# Designing a minibinder for a bacterial pyrophosphokinase

The target is 2-amino-4-hydroxy-6-hydroxymethyldihydropteridine pyrophosphokinase from Aliiroseovarius, an enzyme of folate biosynthesis; the sequence shown may be one domain of it.

Target sequence: MVLLGSNVTYALNESAELVRDAVKCLSARGLRITSISPYYSTACFPEGAGPDFINVAAQLEVESDPDQILSELHQVEDLFGRERPSRWAQRSLDIDLIAYDDRIAPNRQTFLHWMNLPLERQMKETPDQLILPHPRLQDRSFALIPLADVAPDWRHPVLGKTIKEMADALSDDAKNEVSPFELG

The starting design is a 63-residue minibinder.

Starting design: RSDPGWSRYRRRLRIIADLLERLMRARSRSEKVRIAEEILRQAKGLSERGREIIARIVEELMR

Here is the predicted structure of the unmutated complex.
Amino acid sequence: MVLLGSNVTYALNESAELVRDAVKCLSARGLRITSISPYYSTACFPEGAGPDFINVAAQLEVESDPDQILSELHQVEDLFGRERPSRWAQRSLDIDLIAYDDRIAPNRQTFLHWMNLPLERQMKETPDQLILPHPRLQDRSFALIPLADVAPDWRHPVLGKTIKEMADALSDDAKNEVSPFELG
Amino acid sequence: RSDPGWSRYRRRLRIIADLLERLMRARSRSEKVRIAEEILRQAKGLSERGREIIARIVEELMR
Repeated sequence: MVLLGSNVTYALNESAELVRDAVKCLSARGLRITSISPYYSTACFPEGAGPDFINVAAQLEVESDPDQILSELHQVEDLFGRERPSRWAQRSLDIDLIAYDDRIAPNRQTFLHWMNLPLERQMKETPDQLILPHPRLQDRSFALIPLADVAPDWRHPVLGKTIKEMADALSDDAKNEVSPFELG
Repeated sequence: RSDPGWSRYRRRLRIIADLLERLMRARSRSEKVRIAEEILRQAKGLSERGREIIARIVEELMR
């Protein structure tokens, strides 16, 4: 499962078109997409910090290992991110590897460290290795809502909850930050 | 609001993405060659890394 996101412009159609084009590049790279969510928009926080996000979730059928997939995802990100310097927090395109079946990577103890990291440190620290599932998935409406469209029954291997259960547990405020978007 | 250079770059990527999709569906070798040549022509407007990434994708699709 992957999550694609872009907030490159205040024109949401342009961000959505960039995500659509990135999906075509993933397919061409050999990442077979078996299902894809609708487009969603999410308000940038705090208000006015940047353009709203467009997010799409996809389920992939692949035989390569997680590190190979991550490398291929990064190549597609590089194609779409070269005109935006990385010194800003904002990127043209982000593609996150959310889960690879029921794998816990690199191990349960390291995963739990990152999942339980206090918010203050989460803002300052980035893992130097692949953490699976994504350690903040359970808290992110912009990920859970589109993922519920493609993999509602996928069960978190540490938390024991499905994506549907985690999405249903979101507060009304968190759910209301995410809205369907029609590419027009 | 949009940077003209950025808008041109995104349009180029859209053209390449559409051509890659067509290359994946092409059935004849001659059609594949034509599409691949156009992809590589469009890729000249990318950075060195972008050209390398596109060339690798095209090479794999052409085998």

Structures and outcomes alike are computed here; nothing has been tested in an assay.

In the modelled complex, the binder lays helix 1 and helix 3 against the target. Helix 1 carries much of the charge pairing: R10 pairs with the target's E14, R14 with E17 and D21, and D18 and E21 with K24. Between these sit W6, on V8, L18 and S92; Y9, hydrogen-bonded to the backbone of L79; L13, on L79 and F80; and M24, on S27 and A28. Helix 3 adds I53, I54 and I57 as a greasy strip over Q75, L79, A28 and R29, with R49 pairing with D78 and E60 with R29. One blemish is binder R56, which sits near the target's R29, like charge facing like.

Each mutant below is compared with the reference, the best design up to that point. Its edits are carried forward only if it becomes the new reference.

## G50N

This mutant changes one helix 3 residue, G50, to asparagine. It ranks far lower than the reference, which stays in place. In the reference, G50 only grazes the target's L79. With N50 the model finds no dependable placement, so there are no new contacts to read. One possible reason is size: asparagine brings a side chain to a place where glycine has none.

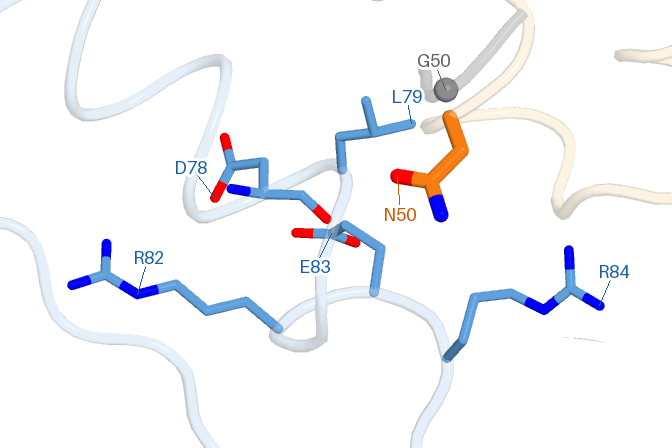
Close-up of G50N, with the old side chain in gray, the new one in orange and target residues, including L79, D78 and E83, in blue. Throughout, dashed lines are the polar contacts of just the one model drawn; the text follows the consensus of the predictions, so the two can differ.

## A17V and E60M

Two edits come together here, A17V on helix 1 and E60M on helix 3. Predicted affinity is about level with the reference, which is kept. A17 rests on D21 and K24 of the target; V17 keeps only K24. E60 has a salt bridge with R29, while M60 merely lies against it. Elsewhere, R10 gains a hydrogen bond to the backbone of E14, and D18 is no longer close to D21. These small gains and losses may roughly cancel.

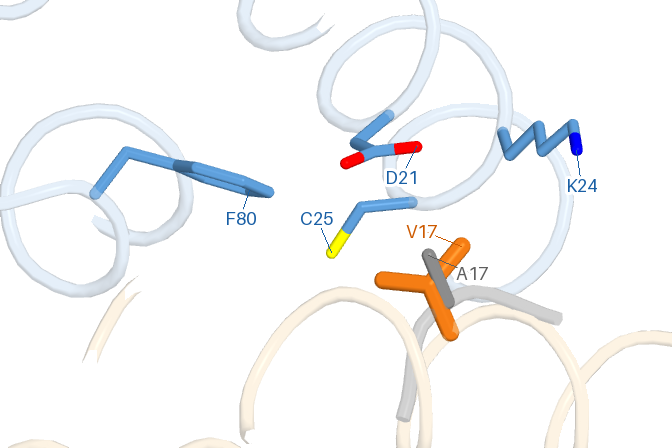
Close-up of A17V, with the target's D21 and K24 among the residues drawn.

## D18L

On helix 1, D18 becomes leucine. The mutant is predicted to weaken binding by a large margin, and the reference stands. D18 pairs with the target's K24, though it also sits near D21, a like charge. Leucine ends both relationships, and the model no longer gives a trustworthy pose. The likely cost is the negative charge facing K24, which a greasy side chain cannot replace.

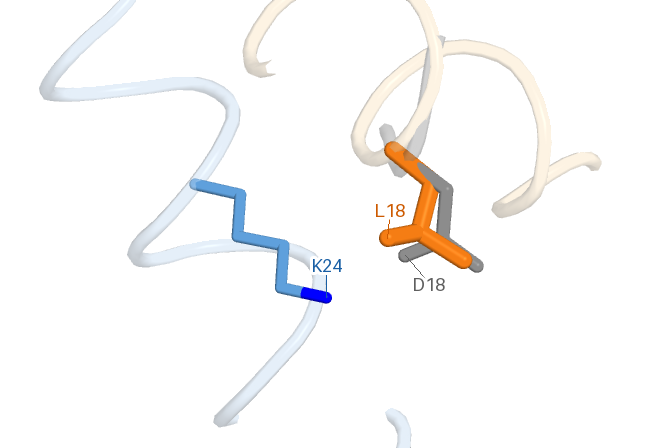
Close-up of D18L laid onto the earlier design's pose, with the target's K24.

## R1T and L61V

This mutant pairs R1T, in the loop before helix 1, with L61V near the end of helix 3. It scores far below the reference, so neither edit is kept. Both original residues make only glancing contact, R1 with the target's Y10 and L61 with A28. The mutant has no reliable pose, and such slight contacts do not explain so large a drop. Nor can the two edits be told apart.

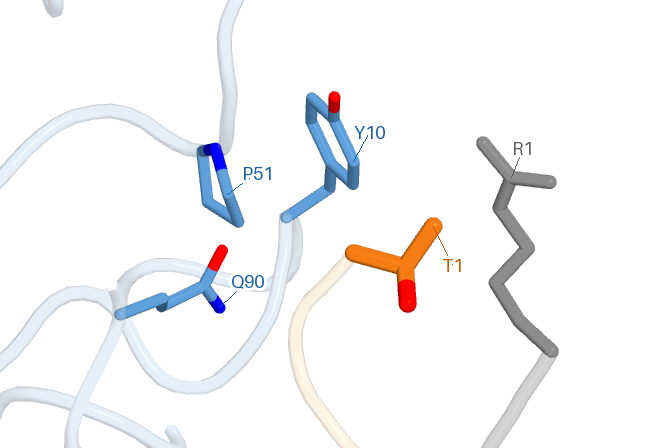
Close-up of R1T laid onto the earlier design's pose, with the target's Y10, P51 and Q90.

## E60R

E60, on helix 3, changes to arginine, reversing its charge. The predicted effect is close to neutral, and the reference does not change. The salt bridge between E60 and the target's R29 disappears, and two positive side chains now meet. Yet R60 packs against R29 and hydrogen-bonds to its backbone, which may make up for the lost pairing.

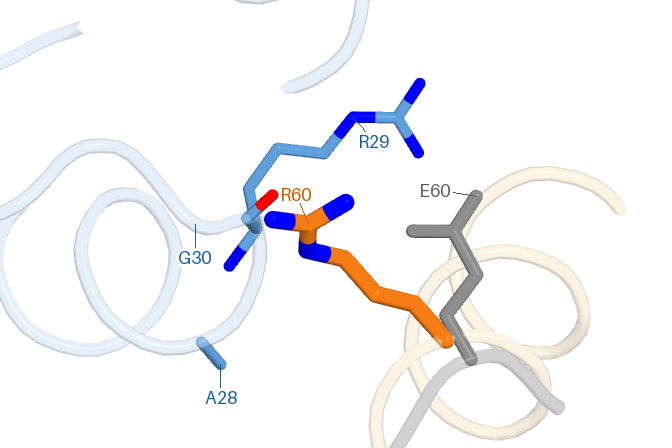
Close-up of E60R, with the target's A28, R29 and G30.

## E21D and R56M

Here E21D, on helix 1, is joined by R56M, on helix 3. The mutant ranks far below the reference and is set aside. E21 packs on the target's K24 and forms a salt bridge with it; aspartate keeps the charge on a shorter side chain. R56M removes the positive charge near R29. With no clear pose for the mutant, the contacts cannot show which edit does the harm, though the shorter reach toward K24 is one candidate.

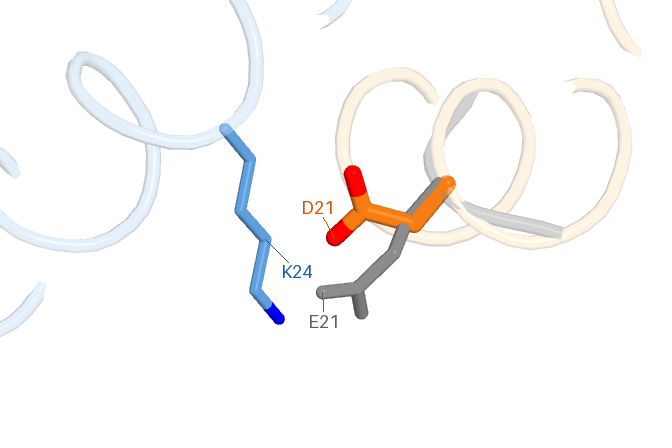
Close-up of E21D laid onto the earlier design's pose, with the target's K24.

## S2L and R10L

Two leucines enter at the binder's front end: S2L in the loop and R10L on helix 1. Predicted affinity is higher, and this mutant becomes the new reference. S2 has no lasting contact, whereas L2 settles on the target's V8 and T9. R10 gives up its packing and salt bridge with E14, and L10 packs on L18 instead. W6 loses its contact with L18. Greasy side chains probably suit V8 and L18 well enough to outweigh the lost charge pair, but the edits are not tested separately.

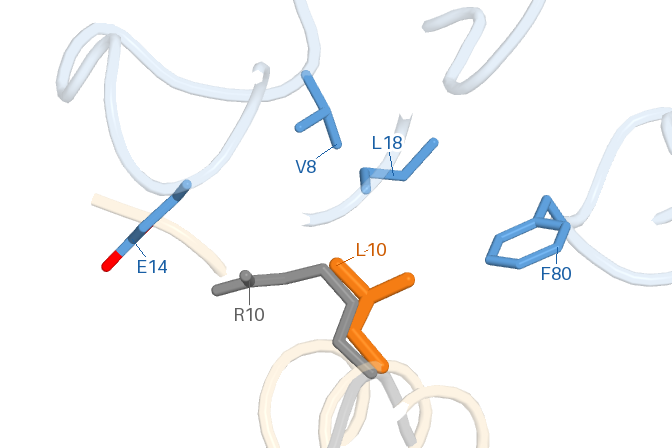
Close-up of R10L, with the target's V8, E14, L18 and F80.

## L2W and E60D

The loop residue L2 becomes tryptophan while E60, on helix 3, becomes aspartate. The mutant scores far below the reference, which is retained. L2 packs on the target's V8 and T9, and in this reference E60 has only a faint contact with R29. No confident placement emerges for the mutant. Tryptophan may be too bulky for the spot leucine fills, but the shortened acid at 60 changes at the same time.

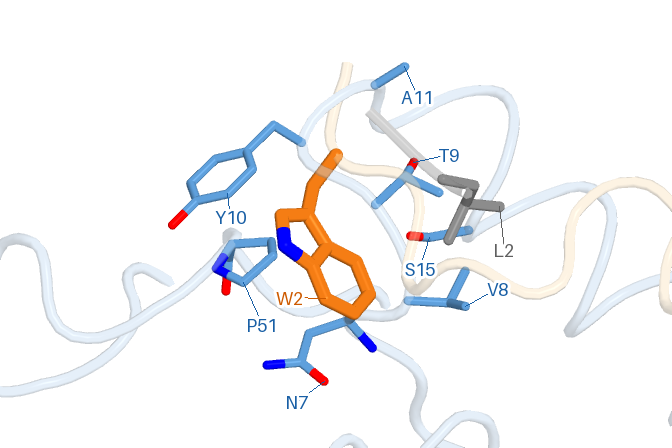
Close-up of L2W laid onto the earlier design's pose, with the target's V8, T9 and neighboring residues.

## M24W and R56Q

M24W, on helix 1, is combined with R56Q, on helix 3. The mutant ranks level with the reference, and neither edit is carried forward. M24 packs on the target's S27 and A28; W24 keeps S27 but not A28. Q56 removes the like charge near R29 and touches R29 and Q75 only lightly. Relieving a repulsion without adding an attraction may bring little.

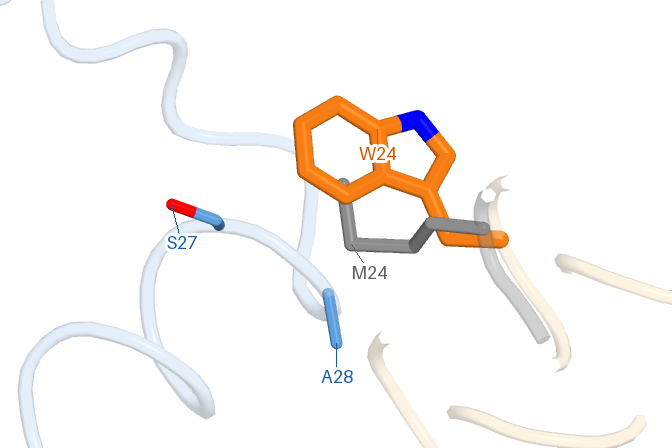
Close-up of M24W, with the target's S27 and A28.

## W6I and R14S

Both edits fall on helix 1: W6I and R14S. Together they are predicted to weaken binding, and the reference remains. W6, which now packs on the target's F80 and R84, gives way to an isoleucine with no lasting contact. R14 loses its salt bridges with E17 and D21, leaving S14 a single hydrogen bond to D21. L2 also loses V8. Missing aromatic contact and missing positive charge are both plausible causes, and the mutant does not separate them.

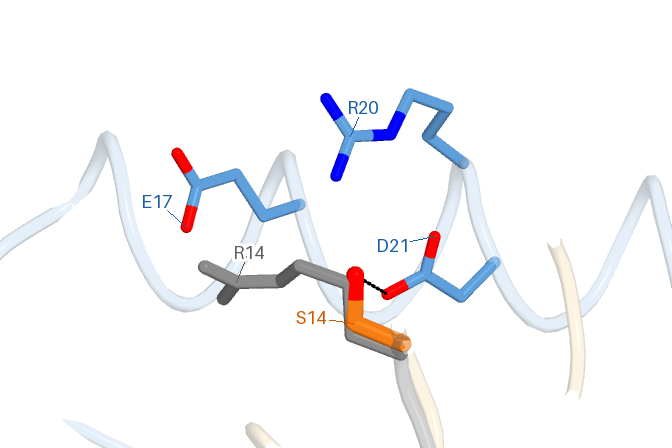
Close-up of R14S, with the target's E17, R20 and D21.

## W6Y

W6 is changed to tyrosine, with nothing else altered. This mutant scores far above the reference and takes its place. The tryptophan's packing on the target's F80 and R84 is replaced by hydrogen bonds to the backbone of F80 and to S92, along with packing on S92. I53 gains contact with D78, while L2 loses T9. Tyrosine stays aromatic but adds a hydroxyl, which probably suits this partly polar patch.

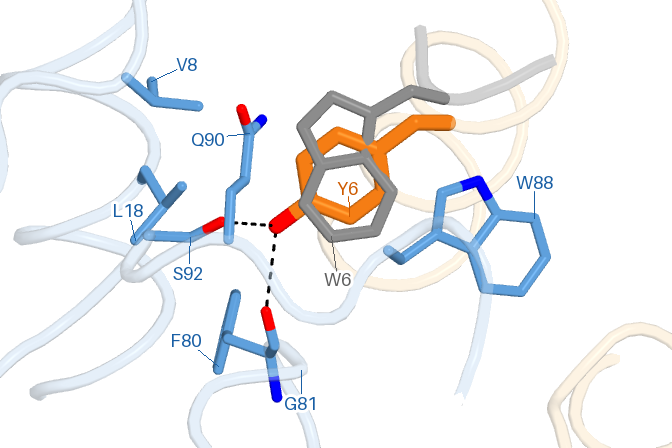
Close-up of W6Y, with the target's F80, S92, V8 and L18 among the residues drawn.

## M24S

M24, on helix 1, becomes serine. Predicted affinity is lower, so methionine stays. M24 packs on the target's S27 and A28, and S24 holds no steady contact with either. Serine is small and polar, so it likely cannot fill the space that methionine covers.

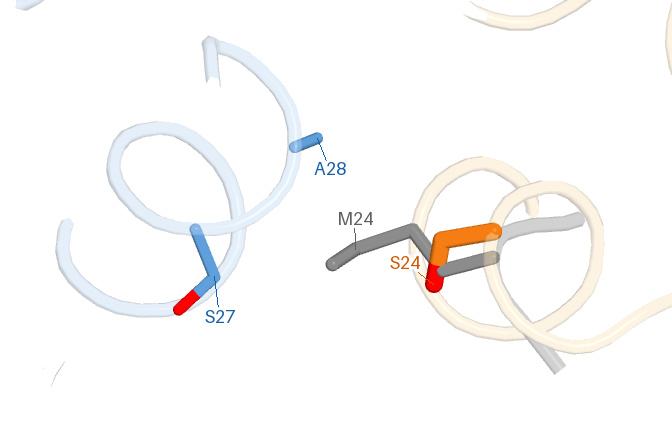
Close-up of M24S, with the target's S27 and A28.

## Y9E

On helix 1, Y9 is replaced by glutamate. The predicted effect is strongly negative, and the reference is unchanged. Y9 hydrogen-bonds to the backbone of the target's L79. The mutant has no dependable pose, so whether E9 finds any partner is unknown. The loss of an aromatic, hydrogen-bonding side chain in favor of a charged one is the probable cause.

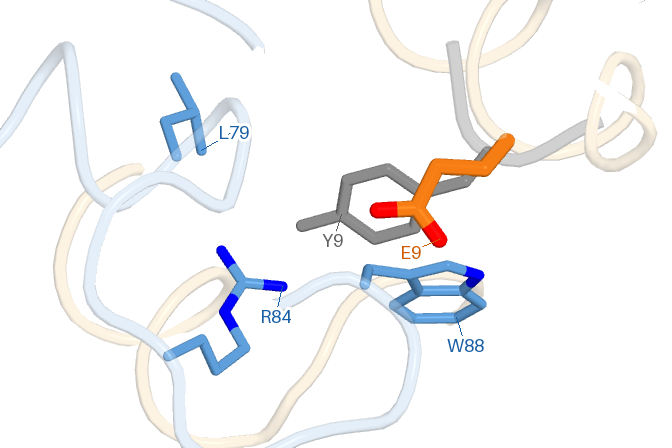
Close-up of Y9E laid onto the earlier design's pose, with the target's L79, R84 and W88.

## R1Q and R56E

R1Q, in the front loop, comes with R56E, on helix 3. The mutant is predicted to strengthen binding and becomes the new reference. Neither R1 nor Q1 has a lasting target contact. At 56, an arginine crowding the target's R29 gives way to a glutamate that packs on R29 and forms a salt bridge with it. Turning repulsion into attraction is the likelier source of the gain, though R56E is not tested alone.

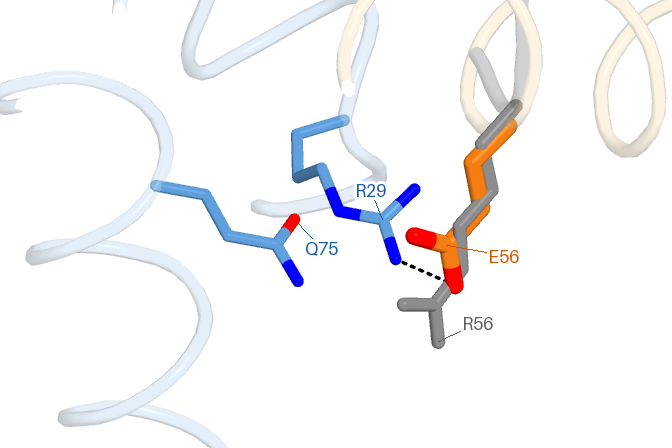
Close-up of R56E, with the target's R29 and Q75.

## L2I and I57V

Two greasy residues are exchanged for close relatives: L2I in the loop and I57V on helix 3. The mutant ranks lower, and the reference holds. I2 packs on the target's V8 where L2 packs on T9, while V57 still packs on A28 and R29. The contacts barely distinguish the two designs, so they do not explain the drop, and either edit could be responsible.

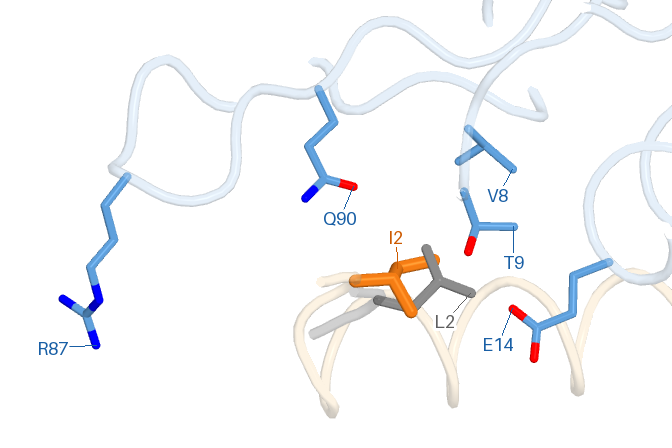
Close-up of L2I, with the target's V8, T9, E14, R87 and Q90.

## The best design

The best design overall is the mutant that brings in R1Q and R56E, on top of S2L, R10L and W6Y. It ranks far above the starting design, and its modelled interface is confident.

Final design: QLDPGYSRYLRRLRIIADLLERLMRARSRSEKVRIAEEILRQAKGLSERGREIIAEIVEELMR

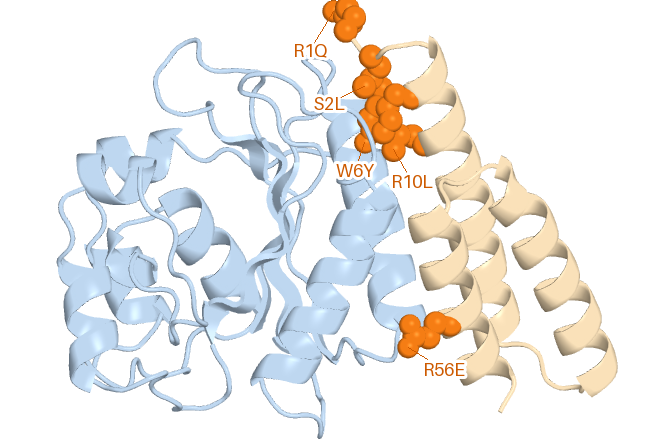
The whole final complex, with the target in pale blue, the binder in pale orange and the side chains that differ from the start as orange spheres.

## What this target wants from a binder

The predictions favor a helix 1 that alternates greasy or aromatic contacts with well-placed charges. Near V8, L18 and S92, they favor leucine at 2 and 10 and tyrosine at 6. Tyrosine at 6 clearly outranks tryptophan on its own, while the two leucines are only supported as a pair. Y9 should stay, since glutamate there is costly.

Charge has to match its partner. The target's K24 calls for acids: losing D18 is very costly, and E21 is best left alone, although its shortening is tested only alongside R56M. E17 and D21 call for a positive charge, which R14 supplies; its replacement by serine fares poorly, but together with W6I. R29 appears to welcome glutamate at 56. Position 60 is more forgiving, as arginine there costs little.

Over S27 and A28, position 24 needs a side chain with some bulk. Methionine serves well, tryptophan holds level in a paired mutant, and serine is too small. On helix 3, I53, I54 and I57 cover L79 and its neighbors; only I57 is varied, and never alone, so keeping all three is the cautious choice.

What to avoid, as far as the predictions go, is a side chain at G50, a greasy residue facing K24, and a positive charge at 56 beside R29. Quiet positions deserve care too: R1T with L61V fares very badly despite slight contacts, so a residue that hardly meets the target is not automatically free to change.